# Mutating a minibinder against ribosomal protein bL21

The binder covered a surface made mostly of strands on cyanobacterial large ribosomal subunit protein bL21, where hydrophobic side chains lay among polar and charged ones. Every structure and binding change here came from computer prediction, and none was measured.

Target: MAYAIIAAGGTQLRVEPGRFYDINRLPMEADEKITIDQVLMVENGGEVSVGQPLVEGASVSGTIVSHLRGKKVIVYKMQPKKKTRKKQGHRQDLTRVMVDSITVGGQTISSDSADSSDSDSSD

Starting 69-residue binder: GYYEYYDRNHPLYLMLYELARLIRRARREGRSRARIRKYLRGFDYYFRRVERAGALDEEILRIYREFMQ

The predicted pose of the binder on its target:
Amino acid sequence: MAYAIIAAGGTQLRVEPGRFYDINRLPMEADEKITIDQVLMVENGGEVSVGQPLVEGASVSGTIVSHLRGKKVIVYKMQPKKKTRKKQGHRQDLTRVMVDSITVGGQTISSDSADSSDSDSSD
Amino acid sequence: GYYEYYDRNHPLYLMLYELARLIRRARREGRSRARIRKYLRGFDYYFRRVERAGALDEEILRIYREFMQ
Repeated sequence: MAYAIIAAGGTQLRVEPGRFYDINRLPMEADEKITIDQVLMVENGGEVSVGQPLVEGASVSGTIVSHLRGKKVIVYKMQPKKKTRKKQGHRQDLTRVMVDSITVGGQTISSDSADSSDSDSSD
Repeated sequence: GYYEYYDRNHPLYLMLYELARLIRRARREGRSRARIRKYLRGFDYYFRRVERAGALDEEILRIYREFMQ
């Protein structure tokens, strides 16, 4: 099982190949490819690389799936001086990204390779 | 909780918790001392960054003390 911890959208998340994740909205279209270079940690088959702060030669490749809205937080501000319209509601504008693979040390790890290995074991 | 409120200011908590998990597992499984020391160095690195930000909470401090025994 391989995973990475990446920094994206001002936050960090743990990602695995073949799974999708909802992160802060990206200015990208569905089916576009994305490469995330801010990788803080990678586990590959029990071998862990820990970045201080970034793991050299590591990246995460993904594909934009869709855009969606998460829970909204509406903040009504009160600015005595500024007559600002209230509607400061911040929806969590999210982009769902499929993580296709993790690359570290010149090795690329994808769910396709992992799935094949499991199948070979059974067959 | 209260650490959840401050977590948004310290995106490195995920690294701290994940490294803590890895250290505990490696010790339980009898992994090499070199591997455990690598994880401990990583934990200390991110611990100090969170410490400089003034964002340590009691749980992370307790975990740090657990590892420094």

The binder's helix 2 lay across target I5, L13, L40, M41, V48 and V50, while helix 3 reached the target loop around Q52 and P53. Each round mutated the incumbent, the best design so far. All mutations were on the binder.

## Round 1: P11R, M15V, R21S

In helix 2, P11 touched target Q12, M15 rested on target I5, L40 and M41, and R21 sat near the like-charged target R14. With these mutations, predicted engagement was severely impaired. No reliable pose emerged, though valine may have underfilled the hydrophobic patch.

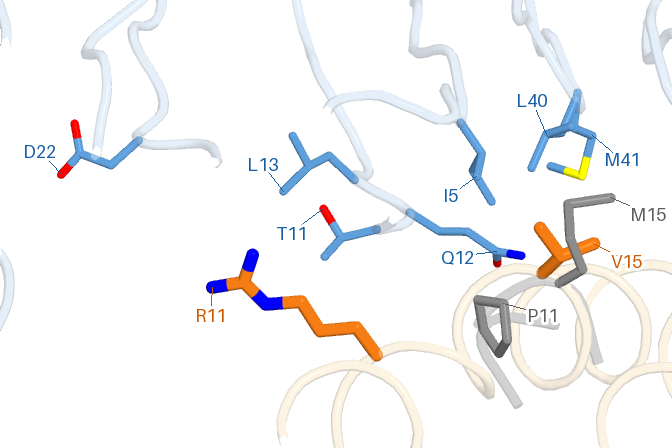
M15V and P11R (old side chains gray, new orange) near target I5, Q12, L40 and M41 (blue). In every panel, a dashed line is a polar contact in that particular model; the description keeps to bonds found in a majority of the models.

## Round 2: P11D, L12F, R21L, Y45M

Alongside P11 and R21, this round changed L12, which grazed target Q12, and helix 3's Y45, which lay against target Q52 and P53. It rendered the binder far less potent in prediction. The complex was too uncertain to reveal a cause.

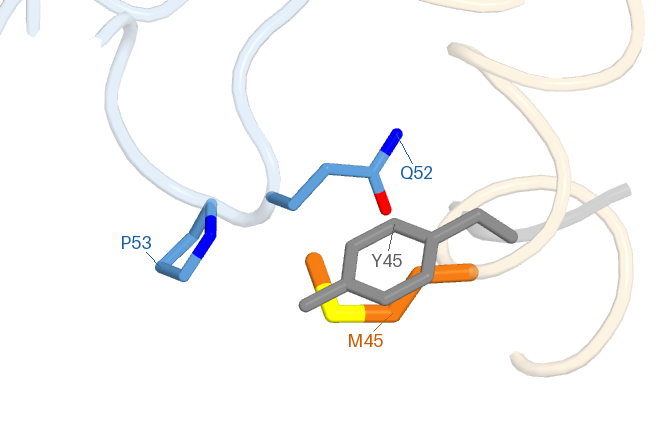
Y45M beside target Q52 and P53.

## Round 3: L12T, L19I

L12 skimmed target Q12, and L19, further along helix 2, contacted target M41 and V50. The pair likely disfavored complex formation. There was no dependable pose, but both replacements were beta-branched and may have suited the helix less well than leucine.

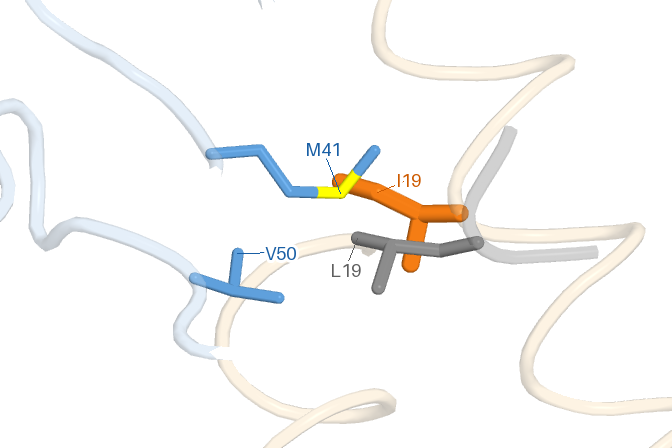
L19I beside target M41 and V50.

## Round 4: G42V, D57T

G42 in helix 3 scarcely reached target V50 and Q52, and loop residue D57 had no stable contact. Predicted engagement was enhanced, and this variant became the incumbent.

V42 now nestled against target V50 and Q52 while T57 stayed clear, suggesting that valine filled space glycine had left empty. The pose shifted: M15 gained packing and a backbone hydrogen bond with target Q12, and L14 reached target R14, while L19 left target M41 and Y39 left target V48.

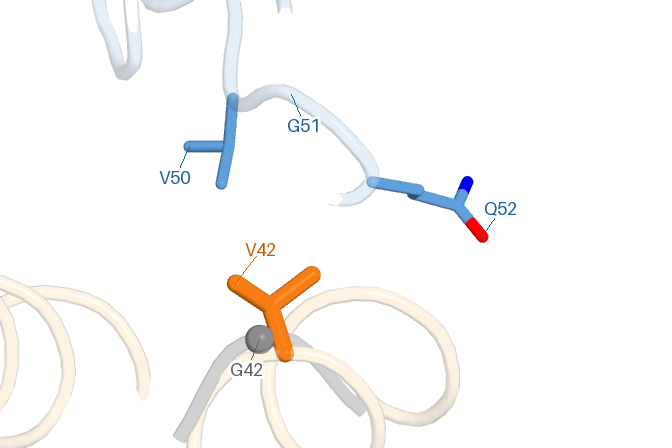
G42V near target V50, G51 and Q52, with the old binder overlaid on the new pose.

## Round 5: E4D, L14A, E18R, R41F

E4 in helix 1 had no regular partner. L14 contacted target I5, Q12, L13 and R14, E18 hydrogen-bonded to target Y3, and R41 to target Q52. The mutations left the modelled binder much less potent, with no trustworthy placement. Alanine plausibly removed packing, and arginine at 18 may have repelled target R14.

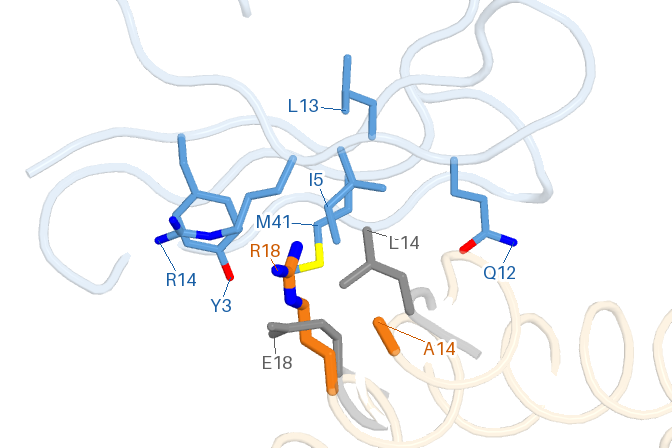
E18R and L14A, overlaid on the earlier pose, near target Y3, I5, L13 and R14.

## Round 6: D7Q, N9L, L12D

D7 and N9 in helix 1 made no lasting contact, and L12 only brushed target Q12. The set likely favored complex formation and was carried forward.

Q7 hydrogen-bonded to the backbone of target Q12, D12 also bonded to that residue, and L9 remained uninvolved. E18 gained a salt bridge with target R14, while V42 lost its packing on target Q52. The new polar partners for target Q12 probably explained the gain.

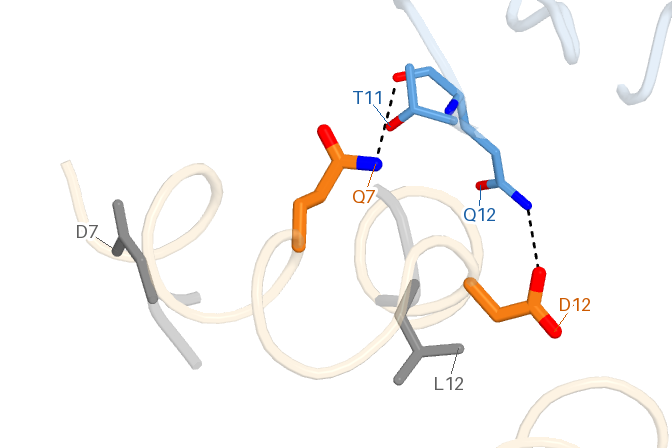
D7Q and L12D near target T11 and Q12, with the old binder overlaid on the new pose.

## Round 7: L14D, L19V, R25K

L14 lay on target I5, Q12 and L13, L19 touched target V50, and R25 formed a salt bridge with target E43. Expected engagement fell sharply. No pose was convincing, but placing a carboxylate against hydrophobic side chains was a plausible cost.

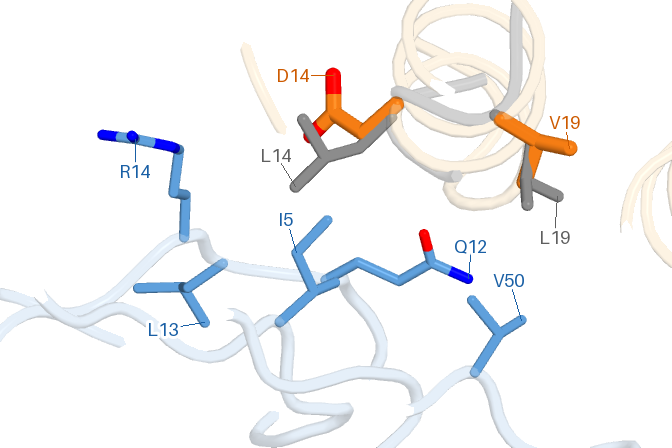
L14D and L19V, overlaid on the earlier pose, near target I5, L13 and V50.

## Round 8: E4N, Y17F, K38R, I63M

Of these, only helix 3's K38 steadily contacted the target, bonding to its V50 backbone and leaning on its Q52. The mutations rendered the binder more potent in prediction, and all four joined the incumbent. R38 merely grazed target Q52 and the others found no partners, so the contacts did not explain the gain.

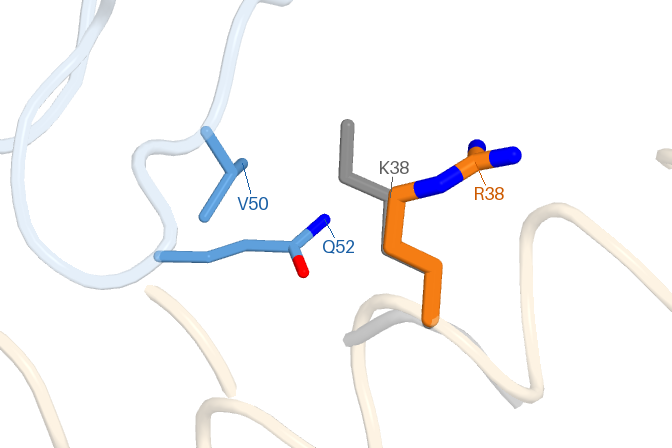
K38R beside target V50 and Q52.

## Round 9: R41L, Y45F

R41 lightly touched target Q52, and Y45 rested on target P53. The pair likely left complex formation about the same and was not kept. L41 had no stable contact, while F45 still met target P53, suggesting that the ring sufficed without its hydroxyl.

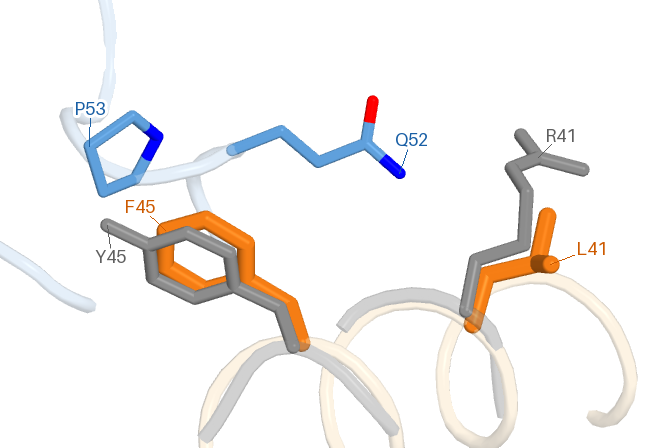
Y45F and R41L near target Q52 and P53.

## Round 10: P11Y, R38Y, Y46V

P11 sat against target T11, R38 skimmed target Q52, and Y46 brushed target Q12, L40 and P53. Predicted engagement was badly impaired, and the binder's placement became uncertain. Tyrosine may have been a poor substitute for compact, rigid proline, though its effect was not isolated.

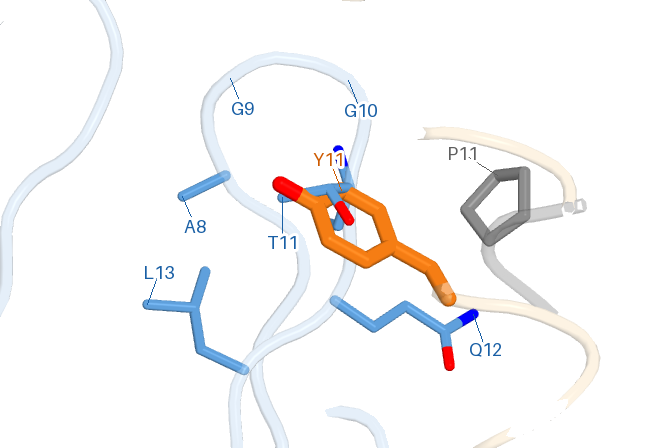
P11Y, overlaid on the earlier pose, near target G10, T11 and Q12.

## Round 11: P11L, R25N

P11 contacted target T11, and R25 paired with target E43. The replacements made the modelled binder far less potent, with no reliable pose. Losing proline may have altered the start of helix 2, and neutral asparagine could not supply a salt bridge.

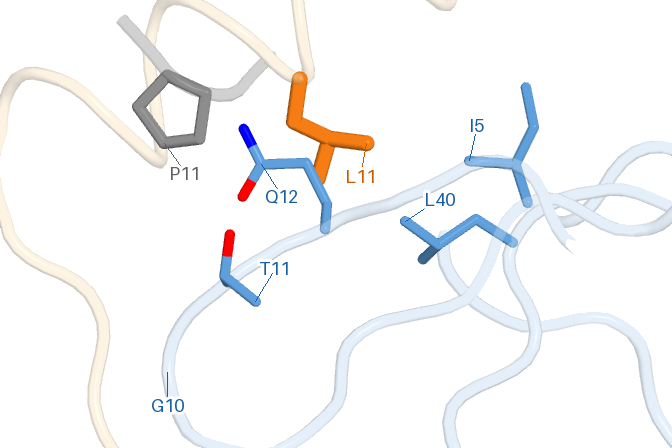
P11L near target G10, T11 and Q12.

## Round 12: Q7S, D12N

Q7 and D12 both hydrogen-bonded to target Q12. These mutations likely disfavored complex formation strongly. N12 kept its bond and P11 gained a backbone bond to target Q12, but S7 only grazed target T11. Serine was probably too short to replace glutamine, although the lost charge at 12 could also have mattered.

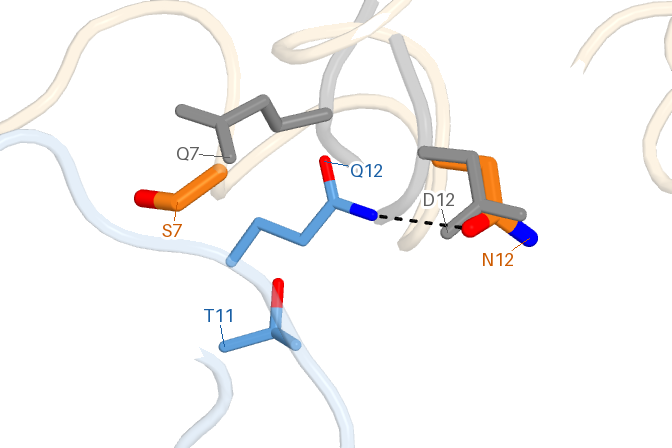
Q7S and D12N near target T11 and Q12, with the old binder overlaid on the new pose.

## Round 13: L22F, Y45F

L22 lay against target M41 and V48, and Y45 against target P53. Predicted engagement was impaired. Both replacements kept those contacts, but F22 also reached target E43, and M15 lost its packing on target Q12. Since Y45F had seemed tolerated in round 9, the bulkier ring at 22 was the likelier cause.

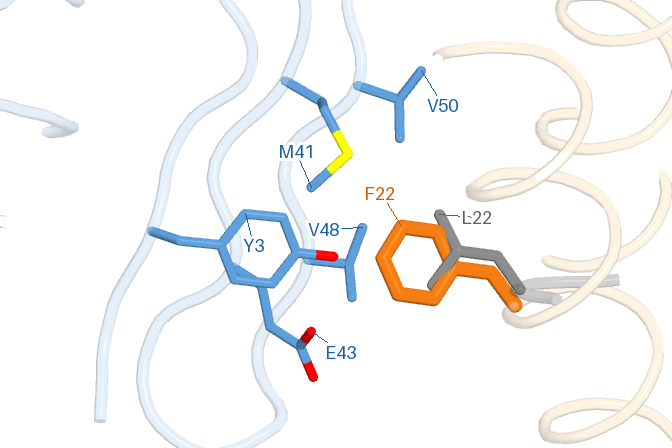
L22F near target M41, E43 and V48.

## Round 14: L14M, L22I

L14 covered target I5, Q12 and L13, and L22 covered target M41 and V48. Computed potency hardly changed, so the incumbent stayed. M14 lost target L13 and M15 its packing on target Q12, while I22 kept its partners and Y39 regained target V48. Similarly sized hydrophobic residues apparently served about equally well.

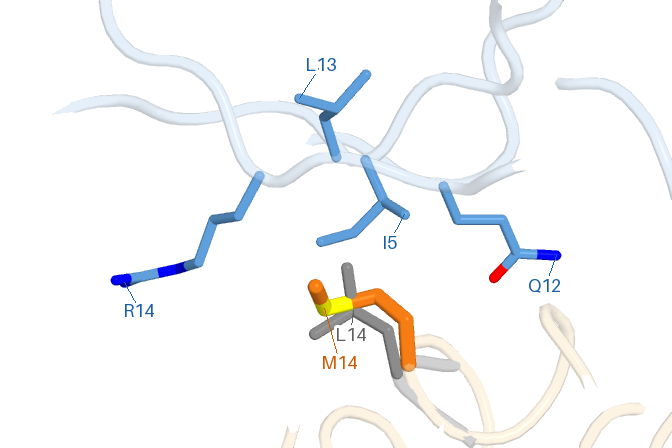
L14M near target I5, Q12, L13 and R14.

## Round 15: L14P, R21A, R38K

L14 occupied that same patch, while R21 grazed target Y3 and R38 target Q52. The set likely disfavored complex formation by a wide margin. P14 retained only target Q12, A21 had no partner, and K38 bonded to the target's V50 backbone. Proline here probably both removed packing and distorted helix 2.

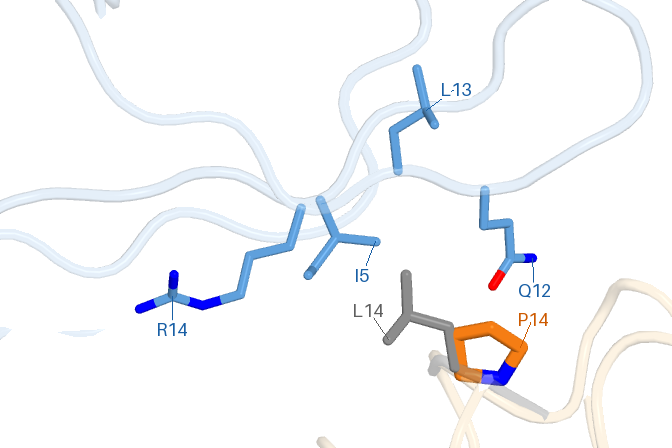
L14P near target I5, Q12, L13 and R14.

## Round 16: Q7D, M15V, R21D, Y46F

Q7 bonded to target Q12, M15 spanned target I5, Q12, L40 and M41, and R21 and Y46 made glancing contacts. Predicted engagement dropped steeply. In a shifted pose, D7 and D21 lacked partners, V15 no longer reached target M41, and F46 rested on target P53. Shortening the side chains at 7 and 15 plausibly contributed.

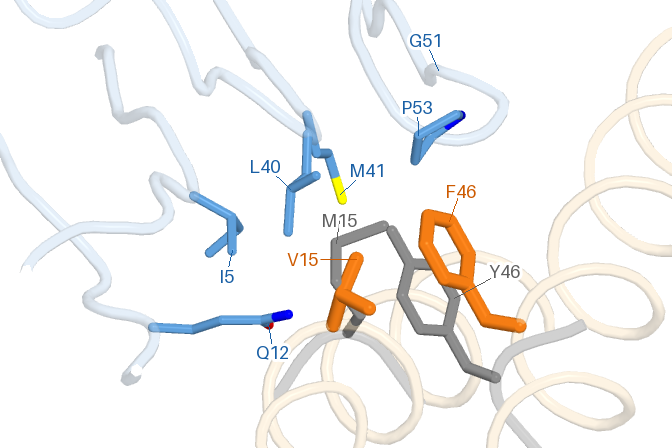
M15V and Y46F near target I5, L40, M41 and P53.

## Round 17: M15L, R21D, R38K

M15 bridged target I5, Q12, L40 and M41, while R21 skimmed target Y3 and R38 target Q52. The mutations rendered the binder less potent in prediction.

L15 kept its backbone bond to target Q12 but lost its packing there, D21 made no lasting contact, and K38 leaned on target Q52. Elsewhere, L14 lost target I5, E18 its bond to target Y3, and L22 target M41. Branched leucine may have unsettled the helix's fit, though D21 could have contributed.

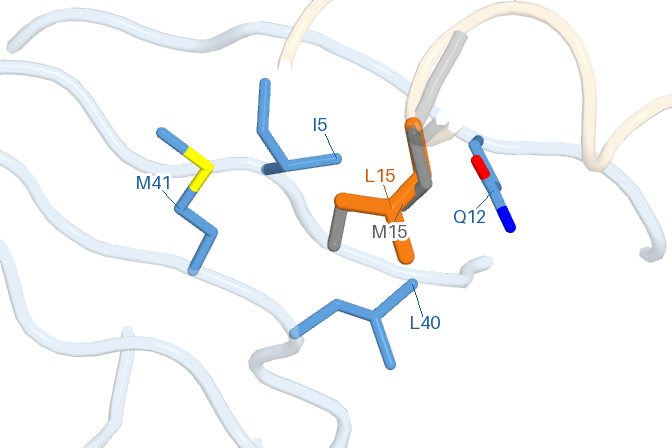
M15L near target I5, Q12, L40 and M41.

## What the target wanted from a binder

The best design was the round 8 incumbent, carrying E4N, D7Q, N9L, L12D, Y17F, K38R, G42V, D57T and I63M. Its predicted binding was far better than the starting design's, with a confidently modelled interface.

Final sequence: GYYNYYQRLHPDYLMLFELARLIRRARREGRSRARIRRYLRVFDYYFRRVERAGALTEEILRMYREFMQ

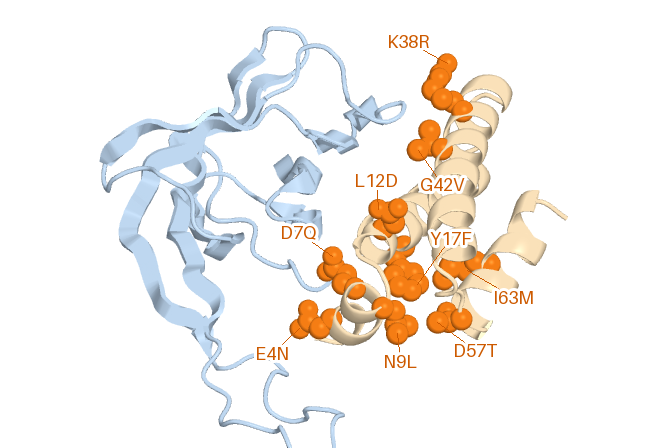
The final complex, with the target pale blue, the binder pale orange and side chains that differ from the start as orange spheres.

The predictions favored a hydrophobic face on helix 2: leucine or methionine at 14 against target I5, methionine at 15 reaching target L40 and M41, leucine at 19 on target V50, and leucine or isoleucine at 22 on target M41 and V48. On helix 3, they favored valine at 42 against target V50 and an aromatic ring at 45 on target P53.

Around that core, the preferred design had Q7 and D12 bonding to target Q12, P11 against target T11, E18 bonding to target Y3, and R25 paired with target E43.

Because mutations came in groups, single-position lessons remained inferences. The predictions argued against replacing P11, shortening Q7, putting alanine, aspartate or proline at 14, branching at 15, reversing the charge at 18, or adding an aromatic ring at 22.